Researcher: The target is a bacterial thioredoxin: MQDAPVCGQCGQEVLPPAPFSLTDASFERFIAKSELPVVVDFWAEWCGPCKMMAPQFAQAAKLLQGRAVLTKVETDANPQVSVRNRIRSIPTLALYRGGQEVKRQSGVMPAQELVRWIGV

The starting design is a 72-residue minibinder: QKYIKIERFFEVNGVKYKALFILDENLKVKGVEVADENIEFMPSYFLPDVLYYEDLPEEVVEVIKEEIKKLQ

In silico complex, binder last:
């Protein structure tokens, strides 16, 4: 019966696909446990190109709901993740599968290109 | 939040560069955009603590590091 558009256990709607933040505390565990590919947008508030990337990244998250998890890391607030992952420039988009980084790309890309780049 | 943008021009091995430094209100450099005379834009900003020569010639990186010291 398809008349239950919400989670049957909690009664709440399935959350819409929107990028959510990972932190120094949550990054490694989330990447390791995700069954879907995870994409990370490394960014900072002062970074103009990062602000150009954000709406494209959000659109890609919508398009890829259920096929990939789109997340973001604010580099000023999360220096340990940034250093550990050798983030040298921003924005940087990184794709993880099975707990391992499989590729990365610096710079801004349109949502359609990002979806193809993720390849799911 | 307000950021200060400081532009510097320099030349290394006959190639002219432009560097845009982004500083916070405490004059700490948060990021650097670098372009040379053959590249009109940079798609990303380099983080100052991890600037690395594989993205830029080593001599250019050294000039940028010295300028960061002067600005802070």
């Amino acid at each position: 019966m398809q008349d239950a558009p919400v989670c049957g256990q909690c009664g709440q709607e399935v959350l819409p696909p929107a990028p959510f933040s990972l932190t120094d505390a949550s990054f490694e565990r989330f990447i390791a446990k995700s069954e879907l590919p995870v994409v990370v947008d490394f960014w900072a508030e002062w970074c103009g190109p990062c602000k150009m990337m954000a709406p494209q990244f959000a659109q890609a998250a919508k398009l890829l709901q259920g096929r990939a998890v789109l997340t973001k890391v604010e580099t000023d607030a999360n220096p340990q993740v940034s250093v550990r992952n050798r983030i040298r420039s921003i924005p940087t988009l990184a794709l993880y599968r099975g707990g391992q980084e499989v590729k990365r790309q610096s710079g801004v890309m349109p949502a359609q290109e990002l979806v193809r780049w993720i390849g799911v | 939040q307000k950021y200060i943008k400081i532009e510097r021009f320099f030349e290394v091995n006959g190639v002219k560069y432009k560097a845009l430094f982004i500083l916070d209100e405490n004059l700490k450099v948060k990021g650097v955009e670098v372009a040379d005379e053959n590249i009109e834009f940079m798609p990303s900003y380099f983080l100052p603590d991890v600037l690395y020569y594989e993205d830029l010639p080593e001599e250019v990186v050294e000039v940028i590091k010295e300028e960061i010291k002067k600005l802070q």

How does it sit?

Modeller: All structures and binding effects here come from predicted complexes and their scoring, not from measurement. The binder's Y3, I22 and K30 gather around target W46, and K30 forms a salt bridge with target D76. In a binder loop, Y45 and L47 make backbone hydrogen bonds to target I90 and R88, respectively, with L47 nestled among target W46, I87, R88 and I90. The binder's V50, Y52 and D55 also meet that arginine.

Researcher: What do L47V and Y52D do?

Modeller: They are predicted to be deleterious. No reliable pose emerges. Valine may be too short to fill the leucine's place, and aspartate removes the ring that lay against target R88.

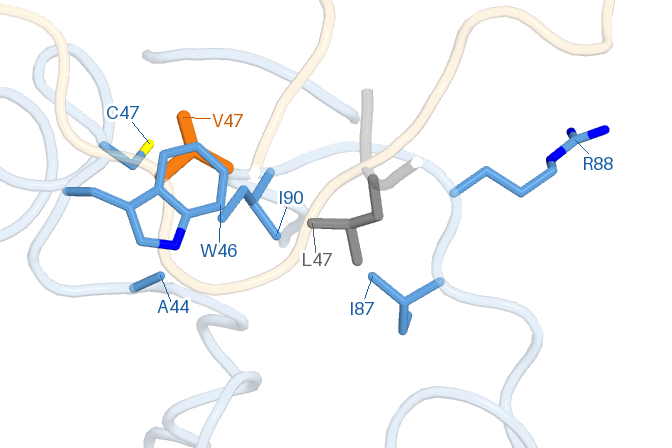
L47V overlaid on the earlier pose near target W46, I87 and I90, with the old side chain gray, the new orange and target residues blue. Dashes in these pictures mark polar contacts in a single prediction; the text goes by what most predictions agree on, which may be fewer bonds.

Researcher: And S44G with D55E?

Modeller: That variant is predicted to be neutral. Glycine only grazes target I90, where serine packed, and glutamate loses the salt bridge to target R88, suggesting that neither contact is essential.

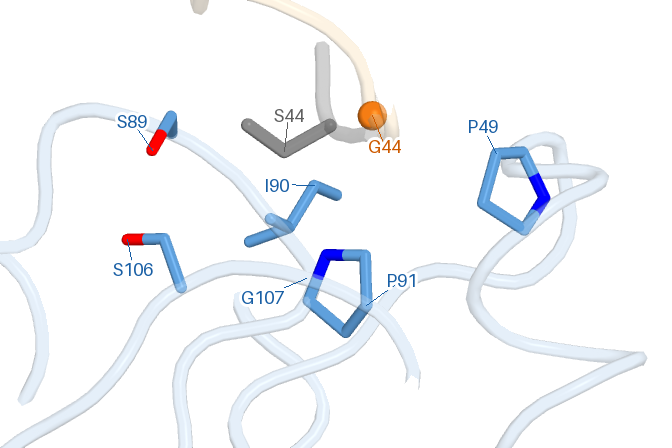
S44G near target P49, I90 and P91.

Researcher: What about P43V, L47S and V50D?

Modeller: The score is about level, so the starting design remains the current lead. Position 43 stays peripheral, position 50 stays against target R88, and serine loses the leucine's contacts. The pose shifts, releasing binder Y45 while binder E33 and M42 reach target P49, which may compensate.

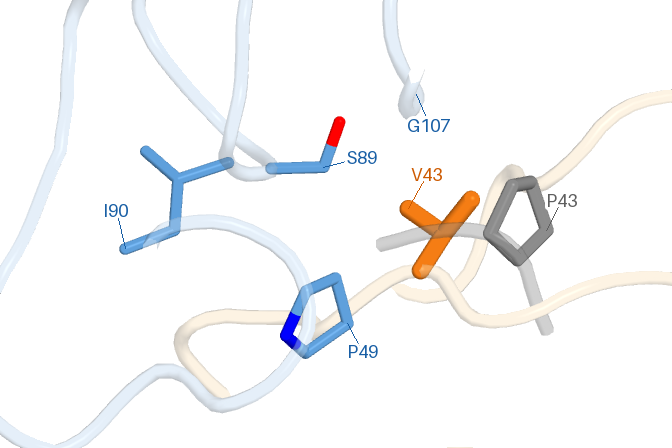
P43V near target P49, S89 and I90.

Researcher: How do K5R, I22V and V50D fare?

Modeller: This variant is superior by the score and becomes the current lead. On the first strand, arginine donates a hydrogen bond to the backbone of target W46, where lysine had no stable contact. V22 and D50 still touch target W46 and R88, respectively. The pose shifts too: binder Y45 loses its backbone bond, and binder E33 gains a bond to target G48. The arginine's reach plausibly helps, but its effect is not isolated.

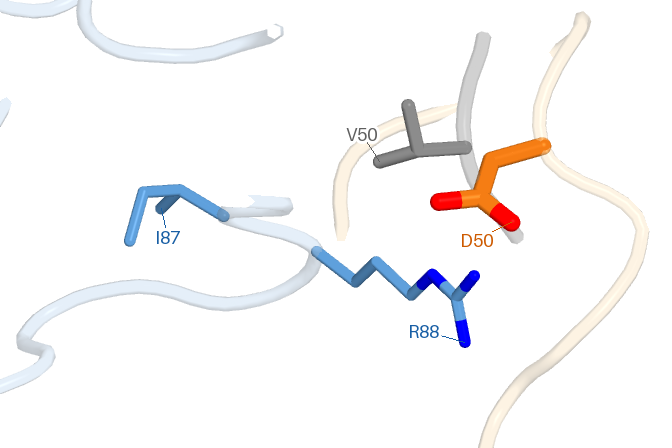
V50D beside target I87 and R88.

Researcher: What follows from F46V and Y52F?

Modeller: The pair is inferior by the score, with no dependable placement. In the current lead's shifted pose, binder F46 lies among target W46, I87 and I90, so valine may leave a gap. Y52F removes only a hydroxyl from the ring beside target R88.

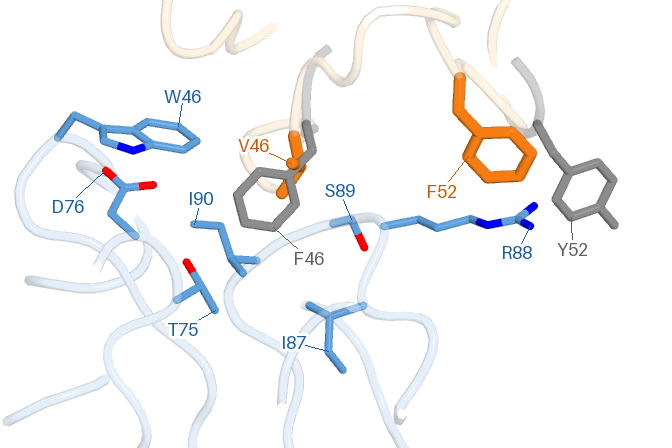
F46V and Y52F with target W46, R88 and I90.

Researcher: And Y3H with S44P?

Modeller: The prediction is deleterious. Histidine keeps target W46 but loses target E45. Proline has no amide hydrogen to donate, which may explain why the serine's backbone bond to target I90 disappears as the pose moves.

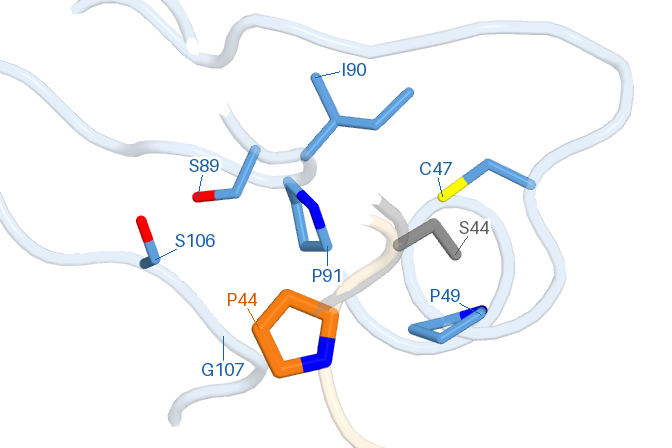
S44P near target C47, I90 and S106.

Researcher: What about E33S and Y52F?

Modeller: They are predicted to be beneficial, and both carry forward. Serine, on the third strand, gives up target G48 and P49, while phenylalanine keeps a ring against target R88. The pose shifts, and binder Y45 regains target W46, P49 and its backbone bond to I90. Releasing the glutamate's hold may let that loop settle back.

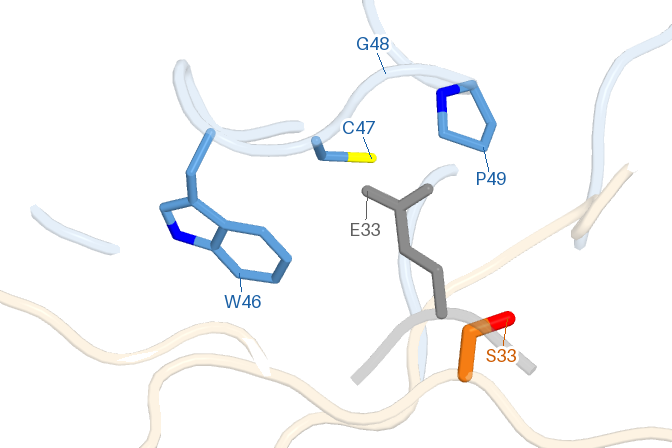
E33S near target G48 and P49.

Researcher: How about Y3K, I39G and S44G?

Modeller: That combination is far inferior by the score, and its pose is uncertain. Lysine removes an aromatic partner of target W46. Binder I39 and S44 had little contact, but two glycines could loosen their loop.

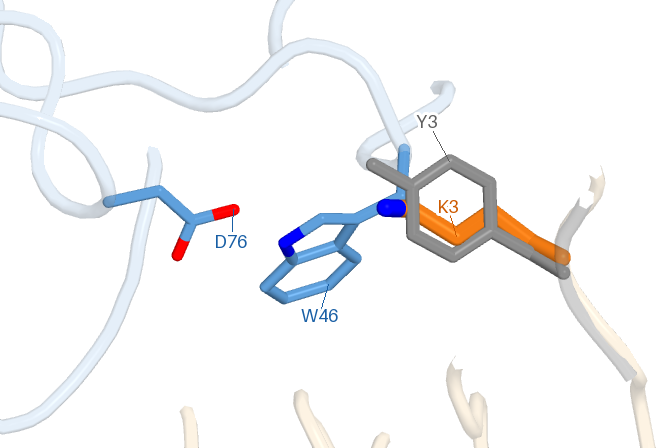
Y3K overlaid on the earlier pose near target W46 and D76.

Researcher: And V22L, L47S and D50F?

Modeller: These are predicted to be strongly deleterious, leaving no trustworthy pose. They add bulk beside target W46, remove the leucine's nonpolar surface, and erase the charge that now pairs with target R88. Any of these could contribute.

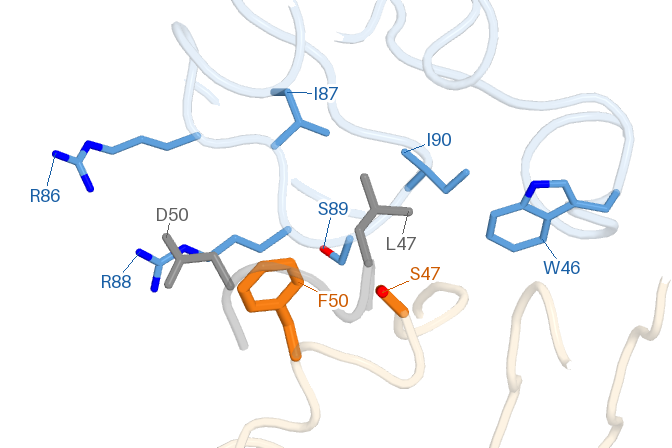
L47S and D50F with target W46, R88 and I90.

Researcher: What do V15I and F46V give?

Modeller: A variant that is inferior by the score. Binder position 15 has no stable contact either way. Binder F46 rests against target S89 in the current lead, and the smaller valine only skims it.

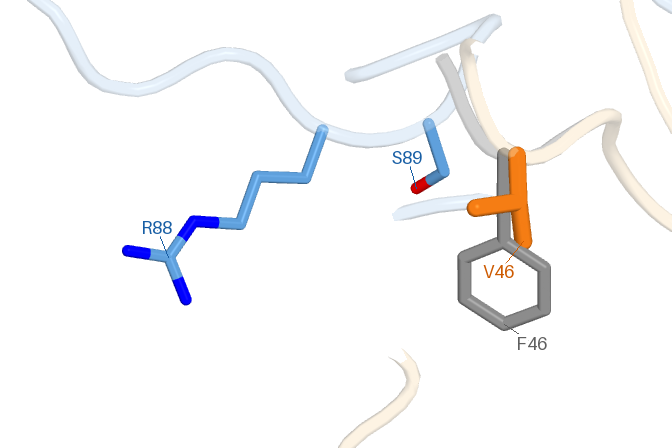
F46V beside target R88 and S89.

Researcher: What about F41Y, L47M and D50N?

Modeller: Together they are predicted to be deleterious. Tyrosine loses the phenylalanine's contacts with target P49 and M52, a nonpolar patch that may disfavor a hydroxyl. Methionine keeps the backbone bond but loses packing against target W46, I87 and R88. Uncharged asparagine still touches that arginine but cannot form the salt bridge.

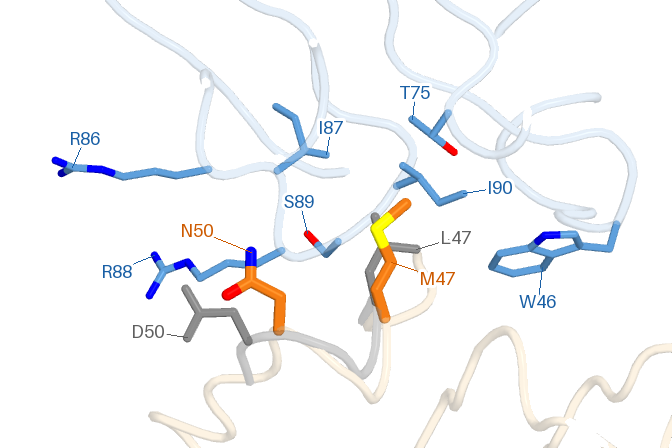
L47M and D50N with target T75, R88 and I90.

Researcher: And L47N with D50N?

Modeller: By the score, this is far inferior. Binder N47 retains the backbone bond to target R88 but none of the leucine's packing, and N50 loses the salt bridge and any stable contact. The backbone bond apparently cannot make up for those side chains.

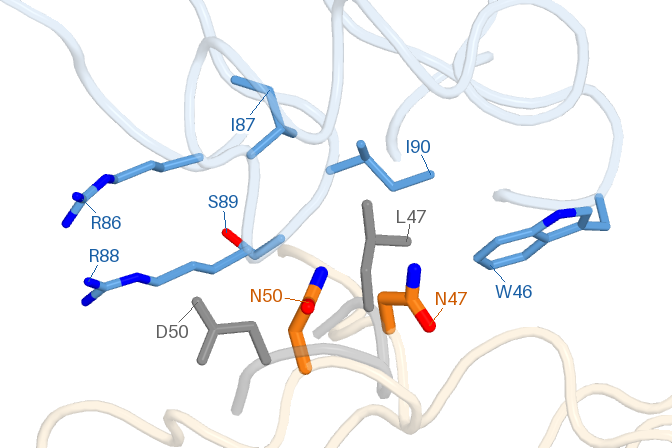
L47N and D50N with target W46, I87 and R88.

Researcher: How do F46V and Y53F fare?

Modeller: The variant is superior by the score and becomes the current lead. Valine again trades packing against target S89 for a glancing touch, and binder position 53 has no stable contact before or after. The contacts do not explain the gain, or why F46V fares differently alongside V15I.

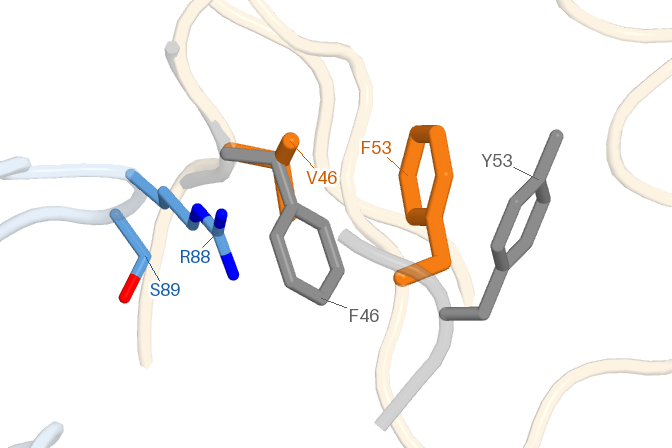
F46V near target R88 and S89.

Researcher: What about K30N and L47K?

Modeller: The prediction is strongly deleterious, with no settled placement. Asparagine lacks the charge that paired with target D76 and the long chain that lay against target W46. Lysine at 47 would bring a charge into a largely nonpolar site next to the positive target R88.

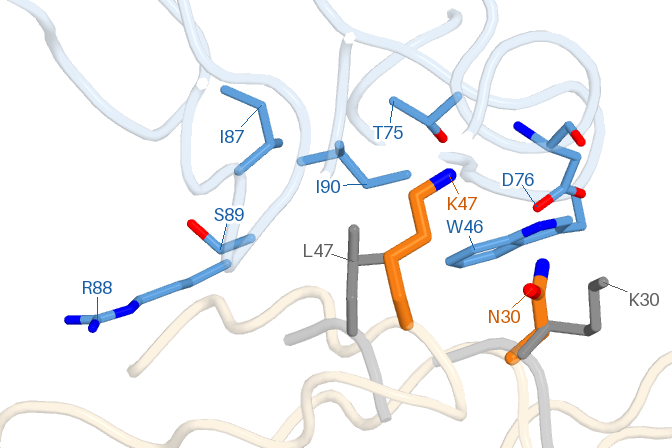
L47K and K30N overlaid on the earlier pose near target W46, D76 and R88.

Researcher: And V22W with D50W?

Modeller: That pair is far inferior by the score and cannot be placed reliably. One tryptophan may crowd target W46, where valine fitted, and the other forfeits the salt bridge to target R88.

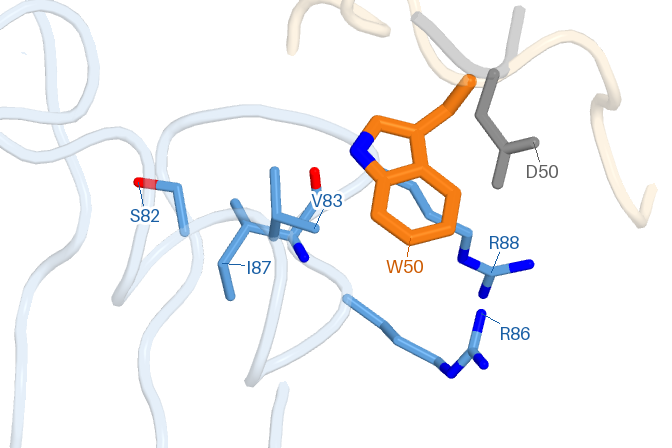
D50W near target R86, I87 and R88.

Researcher: What do G31M, Y45W and F52H do?

Modeller: They are predicted to be highly deleterious, and the pose is unresolved. Methionine and tryptophan both add bulk near target W46, possibly disturbing the backbone bond from binder position 45 to target I90. Histidine offers target R88 a smaller, more polar ring.

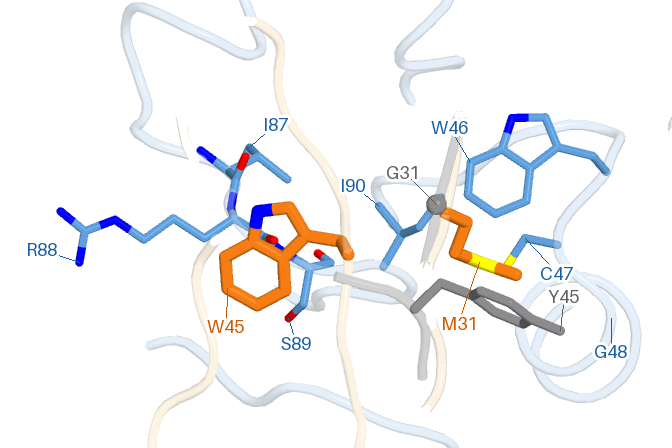
Y45W and G31M overlaid on the earlier pose near target W46 and I90.

Researcher: How about S44V and V46N?

Modeller: This variant is far inferior by the score. Valine loses the serine's light touches around target P49 and I90, while asparagine stays marginal, brushing target W46 and R88. Binder Y3 and Y45 even gain contacts, so the contacts explain little of so large a drop. Altered loop geometry is one possibility.

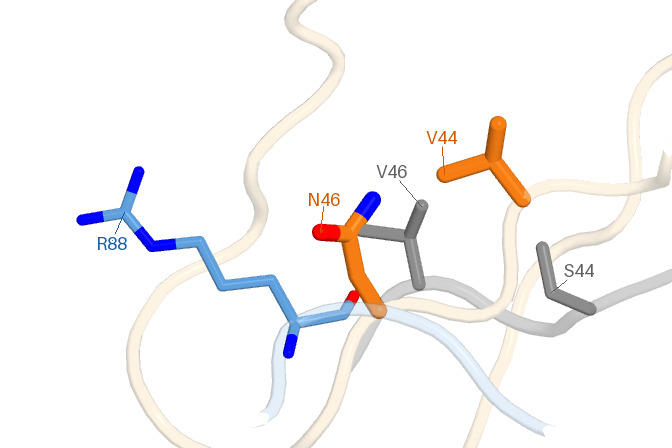
S44V and V46N near target R88, with the old binder overlaid on the new pose.

Researcher: Which design is best overall?

Modeller: The one carrying K5R, I22V, E33S, F46V, V50D, Y52F and Y53F. It is far superior to the start by the score, with a confidently predicted interface. Its sequence is: QKYIRIERFFEVNGVKYKALFVLDENLKVKGVSVADENIEFMPSYVLPDDLFFEDLPEEVVEVIKEEIKKLQ

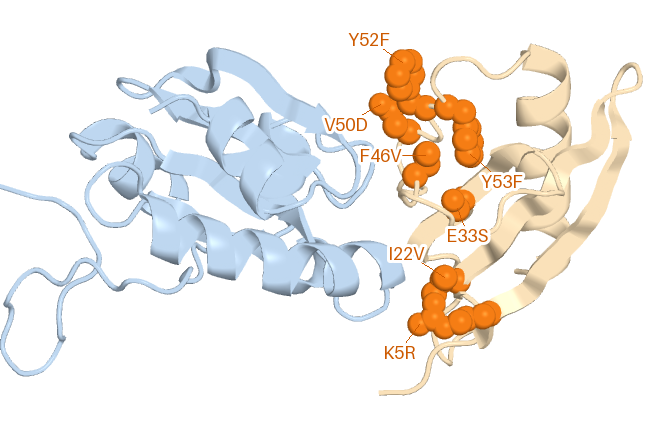
The final complex, with the target pale blue, the binder pale orange and side chains that differ from the start as orange spheres.

Researcher: What does this target want from a binder?

Modeller: Since the changes come in groups, individual preferences are inferences. The predictions favor surrounding target W46 with an aromatic at binder position 3, a compact nonpolar residue at 22, an arginine at 5 that reaches its backbone, and a lysine at 30 that also pairs with target D76.

In the binder loop, they favor F41 against target P49, M52 and V108, with Y45 and L47 combining side-chain packing and backbone bonds to target I90 and R88. That arginine also suits an acid at binder position 50 and an aromatic ring at 52.

They disfavor variants that add bulk around target W46, remove the acid at binder position 50, or put proline or valine at 44. Binder L47 is best kept: every variant replacing it scores lower, except one that holds level in a shifted pose.